How does a small helical protein hold on to a surface where greasy side chains lie right beside charged ones? That is the problem posed by the ribosomal silencing factor RsfS from a Flavobacteriales bacterium. Its strands and loops offer tryptophans and aliphatic groups to cover, but also carboxylates, which are costly to take out of water without a polar partner.

Here is the target: MAKKLDETNILLENIINVIKNVKGKELISLDLRKIESAICKYFVICTGTSSTHVNSIESNLKKTIAKDLGEKPWHVEGNNIGEWVLMDYSDIIVHILQEKTRCFYKIEEFWGDAVLTNYKD

And here is our starting minibinder, 66 residues long: SKARELRRLFSIYLDVRRGKRSKEEYDEVFNRMVSVLQELGMTEQEAKQVILDGQLLAFIEYLESQ

Every structure and outcome here is computed, with no affinity measurement behind it.

At the outset, the binder's first helix gathers Phe10, Leu14 and Arg17 around the target's loop residue Ile39. Its second helix meets the strand residues Trp74, His75 and Asp88, its third reaches Glu77, Trp84 and Leu86, and its fourth touches Ser37 and Phe110. We build each mutant on the best design so far, the incumbent, and compare the two.

Mutant R21K shows no change in predicted affinity. The binder's Arg21 sits in a loop without a lasting contact, and lysine only grazes the target's Trp74. Although binder Tyr13 now leans on Ile39, we keep the incumbent.

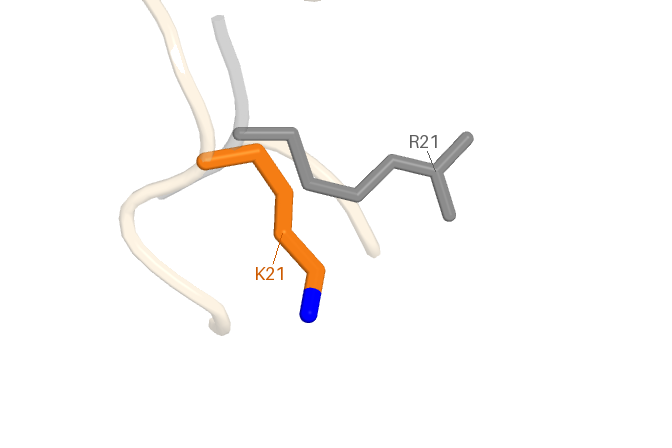
R21K, with no target residue near enough to draw; in close-ups the old side chain is gray, the new one orange and the target blue. The close-ups each come from a single predicted structure, whose polar contacts are dashed; some don't hold up in repeat predictions, and the text doesn't count them.

If we apply Y13R/R17W, predicted binding goes down sharply, and the binder can no longer be placed reliably. Tyr13 only brushes the target, but Arg17 forms a salt bridge with target Asp88 and hydrogen-bonds to the backbone of Ile39 and Ser90. Tryptophan cannot reproduce that network, so it is the likelier culprit, though the pair is never separated.

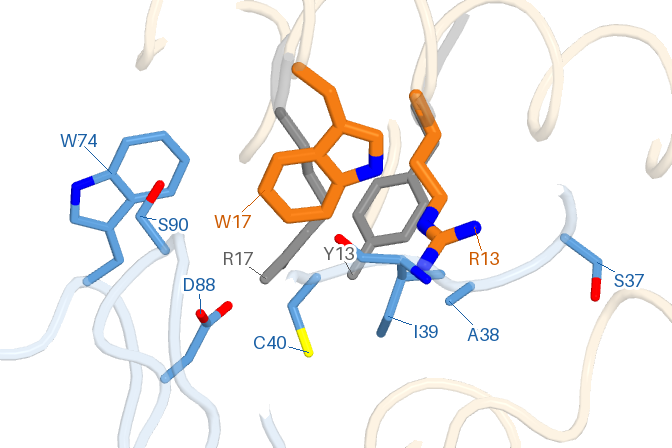
Y13R/R17W overlaid on the earlier pose, near target Ser37, Ala38, Ile39, Cys40, Trp74, Asp88 and Ser90.

With D53Y, the target is expected to find the binder a looser partner. Asp53, in the third helix, rests on target Trp84 and makes a backbone hydrogen bond with Trp111. Tyrosine keeps both and adds His95, Tyr105 and Ile107. Those contacts don't explain the loss, but they show that touching more is no guarantee.

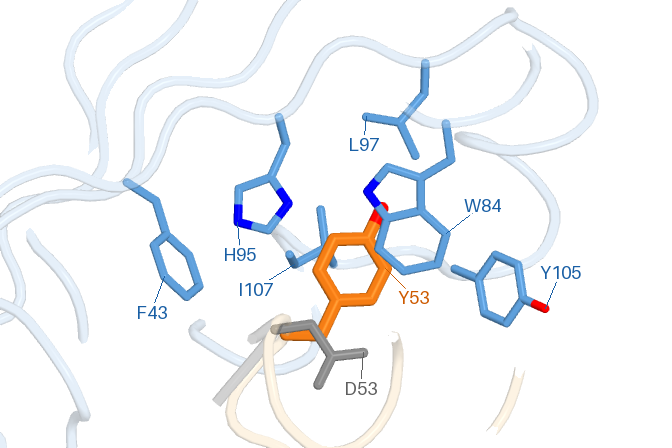
D53Y among target Phe43, Trp84, His95, Leu97, Tyr105 and Ile107.

The binder bearing F10S is predicted to stick about as well as the incumbent. Serine is too short to keep phenylalanine's contact with target Ile39, yet this design appears able to spare it. The incumbent stays.

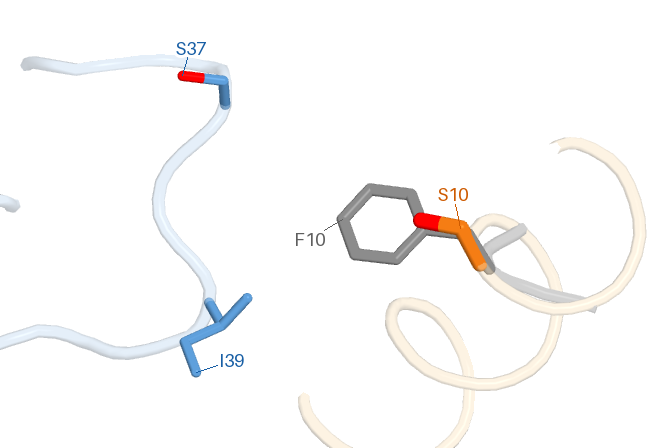
F10S beside target Ser37 and Ile39.

Mutant Y26R brings a gain in predicted affinity. Tyr26, in the second helix, lies against target Trp74 and His75 and hydrogen-bonds to Asp88. Arginine keeps only Trp74, and binder Leu52 loses touch with Glu77. A positive charge might suit this acidic neighbourhood, but no salt bridge appears, and the contacts leave the gain unexplained. This becomes the incumbent.

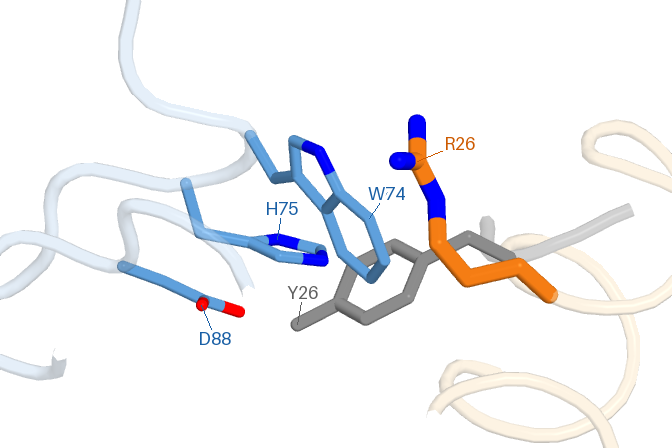
Y26R with target Trp74, His75 and Asp88.

Apply F30Y, and modelled binding falls steeply. In the incumbent, Phe30 of the second helix lies against target His75. In the mutant the binder adopts a different pose, with Tyr30 against Glu36 and Ser37. Perhaps the original setting has no room or partner for the added hydroxyl.

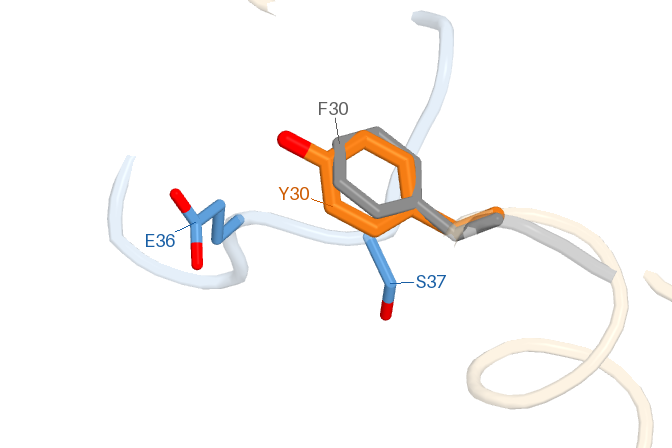
F30Y near target Glu36 and Ser37, with the old binder overlaid on the new pose.

Engineer in R17K/Q55M, and the target gets a looser partner, by prediction. Lysine keeps the salt bridge to target Asp88 and the hydrogen bond to Ser90, but loses the bond to Ile39's backbone and the contact with Trp74. Met55, like glutamine, rests on Phe110. Elsewhere, binder Leu52 gains Asp88, Asp53 loses its bond to Trp111, and Ala58 leaves Phe110. Lysine's single amino group may be a poor substitute for the branched guanidinium, but methionine could share the blame.

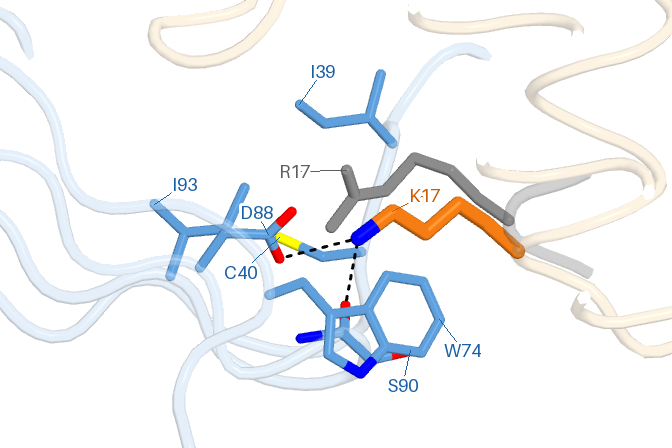
R17K with target Ile39, Cys40, Trp74, Asp88, Ser90 and Ile93.

The binder bearing L14M is expected to stick far worse than the incumbent. Both leucine and methionine touch target Ile39 from the first helix, so the contacts offer no explanation. Possibly leucine's branched shape fits that loop better than a flexible chain does.

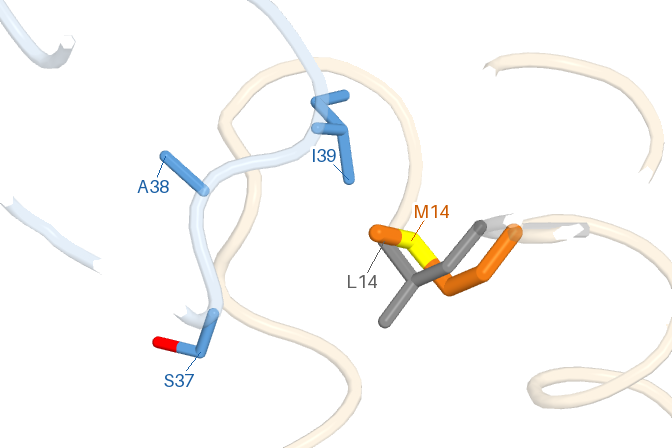
L14M beside target Ser37, Ala38 and Ile39.

Mutant R17Y/R18M suffers a large loss in predicted affinity, with no dependable pose. It removes both Arg17, with its network around target Asp88, and Arg18, which hydrogen-bonds to the backbone of Glu36. We cannot divide the damage, but stripping charged donors from a site rich in oxygen acceptors is a plausible cause.

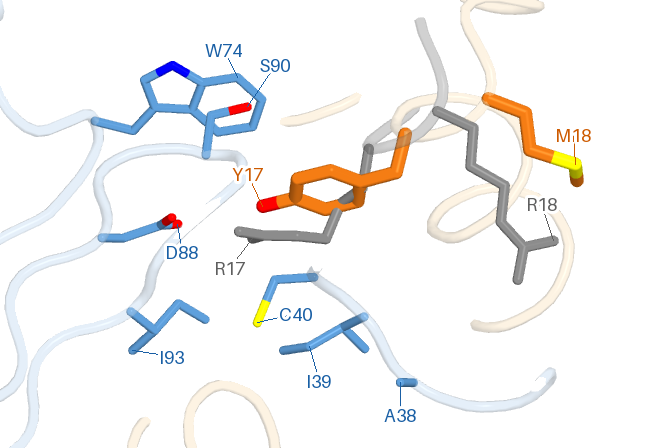
R17Y/R18M overlaid on the earlier pose, near target Ala38, Ile39, Cys40, Trp74, Asp88, Ser90 and Ile93.

If we apply L52R, computed binding drops a long way, and again the binder finds no convincing position. Leu52, in the third helix, meets the target's Leu86, hydrocarbon against hydrocarbon. Despite the acids nearby, a long charged side chain probably cannot be buried there.

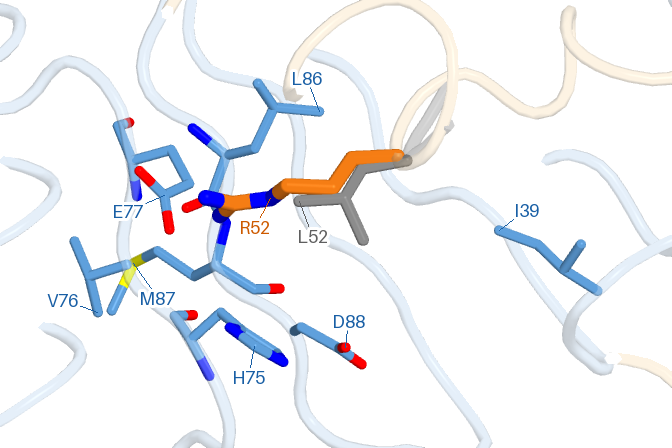
L52R overlaid on the earlier pose, near target Ile39, His75, Val76, Glu77, Leu86, Met87 and Asp88.

With F10L, the target should find an essentially unchanged partner, the prediction says. Leucine remains hydrophobic but does not sustain the contact with target Ile39, so that contact again looks dispensable. We keep phenylalanine.

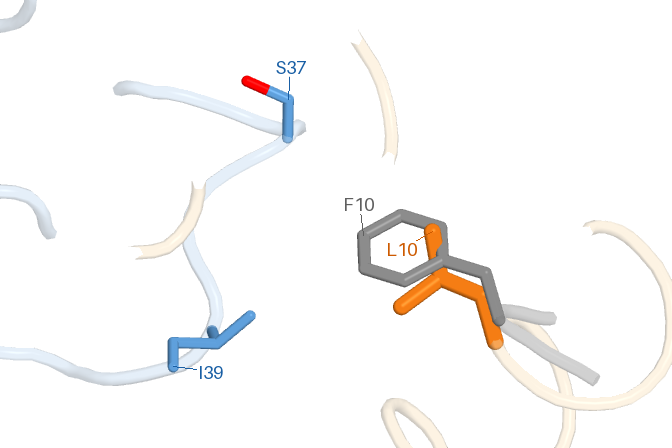
F10L beside target Ser37 and Ile39.

The binder bearing F10S, now alongside Arg26, is predicted to stick far worse than the incumbent, and has no reliable pose. Remember that this same mutation was neutral alongside Tyr26. Losing target Ile39 cannot be the whole story, since leucine loses it too. Perhaps this version needs hydrophobic bulk at position 10 to steady the binder itself.

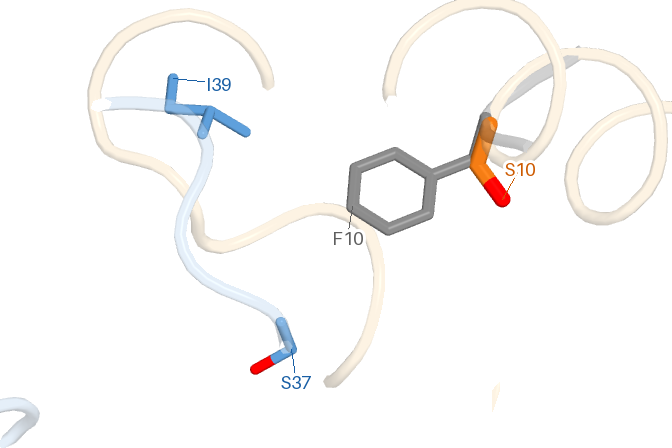
F10S overlaid on the earlier pose, beside target Ser37 and Ile39.

Mutant L14V/A58F shows a loss in predicted affinity. The shorter valine no longer holds target Ile39, while Phe58, in the fourth helix, meets Phe110 just as alanine does. The lost contact is a reasonable suspect, but the bulky new ring may also contribute.

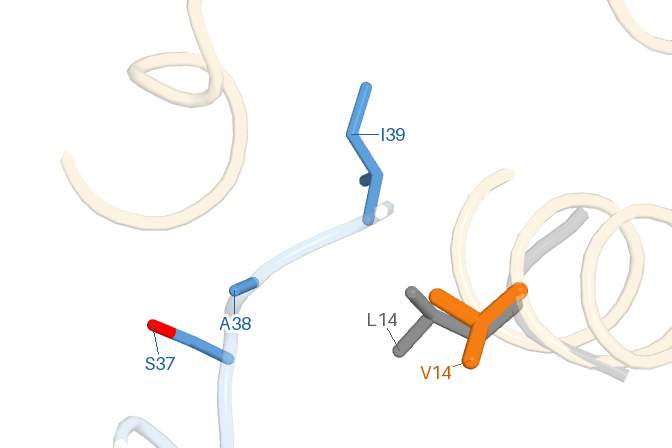
L14V beside target Ser37, Ala38 and Ile39.

Apply K23Q, and predicted binding goes up. In this incumbent, Lys23 of the second helix has no persistent contact. Glutamine settles against target Trp74, and binder Arg18 picks up a hydrogen bond to Ala38's backbone. The neutral amide may lie more comfortably beside the indole. We carry Gln23 forward with Arg26.

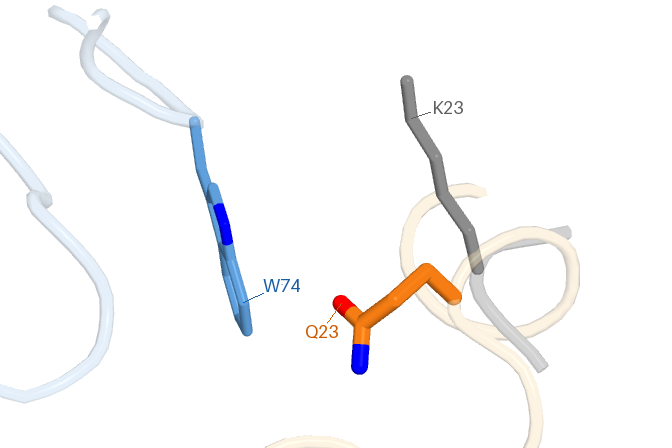
K23Q next to target Trp74.

Engineer in R26Y, restoring the original residue, and the target is expected to find a tighter partner. Where arginine touches only target Trp74, tyrosine also covers His75 and Asp88, hydrogen-bonding to the latter. Binder Gln23 now bonds to Trp74's backbone, and Lys20 reaches Ser90 and forms a salt bridge with Asp91. The preference at position 26 has reversed, which suggests that tyrosine works together with Gln23. This is the new incumbent.

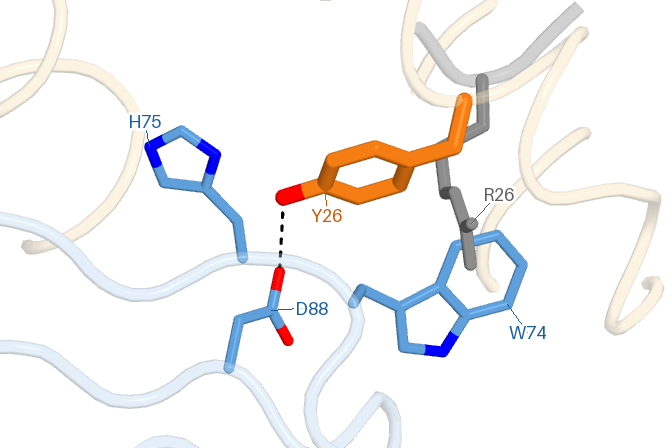
R26Y with target Trp74, His75 and Asp88.

The binder bearing Q23V sticks worse than the incumbent in the prediction. Valine still touches target Trp74, but its side chain cannot hydrogen-bond, and the link to that residue's backbone disappears. Binder Lys20 also lets go of Ser90 and Asp91. Glutamine's value here seems to go beyond packing, and it stays.

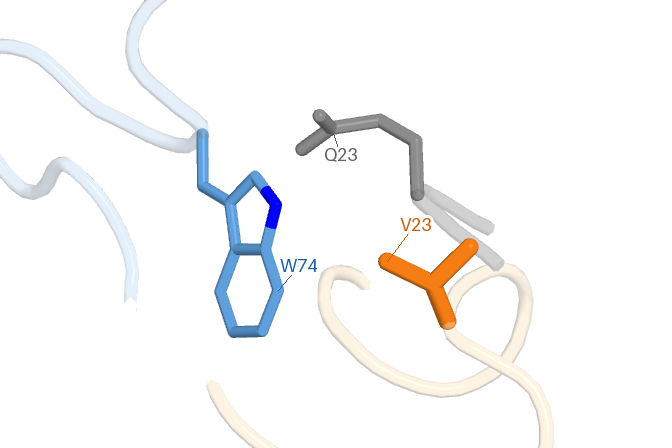
Q23V next to target Trp74, with the old binder overlaid on the new pose.

Mutant K48S/Q49T delivers a gain in predicted affinity. In the third helix, Ser48 replaces lysine's salt bridge to target Glu77 with a hydrogen bond, and Thr49 takes over glutamine's place on Trp84. Binder Leu52 gains His75, while Lys20 loses its packing on Ser90. Shorter side chains may let the helix sit more snugly, though we cannot credit either mutation alone. We keep both.

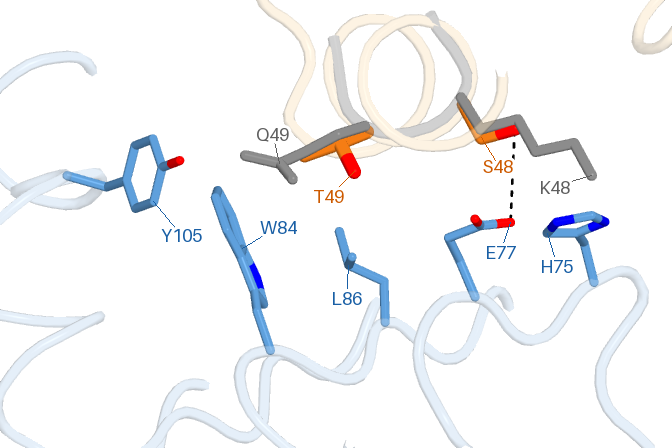
K48S/Q49T with target His75, Glu77, Trp84, Leu86 and Tyr105.

That makes K23Q/K48S/Q49T the best design overall, with a confidently modelled interface and predicted binding far better than at the start.

Here is its sequence: SKARELRRLFSIYLDVRRGKRSQEEYDEVFNRMVSVLQELGMTEQEASTVILDGQLLAFIEYLESQ

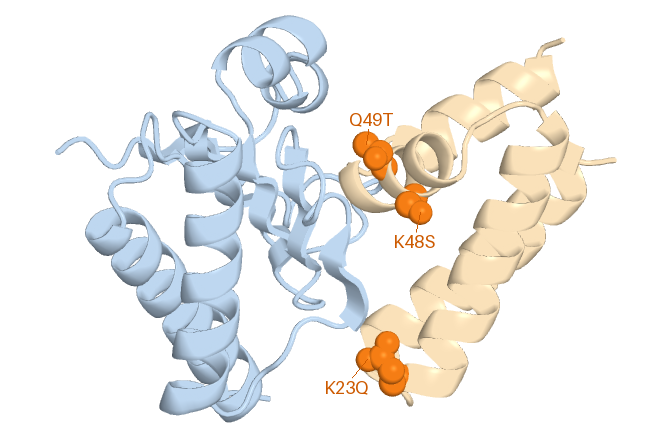
The final complex, with the target pale blue, the binder pale orange and the side chains that differ from the start as orange spheres.

So what does this target want? Around its Ile39 loop, the predictions favor leucine at binder position 14, a sizeable hydrophobic residue at 10 as the safer choice, and arginine at 17 to join Asp88 with the loop backbones. Every mutant replacing that arginine fares worse, though each carries a second mutation. Along target Trp74, His75 and Asp88, they favor glutamine at 23 together with tyrosine at 26, and phenylalanine at 30, with Lys20 reaching Asp91.

In the third helix, they favor the small polar pair Ser48 and Thr49 against target Glu77 and Trp84, leucine at 52 against Leu86, and aspartate over tyrosine at 53. The binder's Gln55 and Ala58 remain on target Phe110, and Leu57 on Ser37.

They weigh against methionine at 14, valine at 23, a hydroxyl on the ring at 30 and arginine at 52. And as positions 10 and 26 remind us, a side chain's predicted worth can change when the rest of the binder does.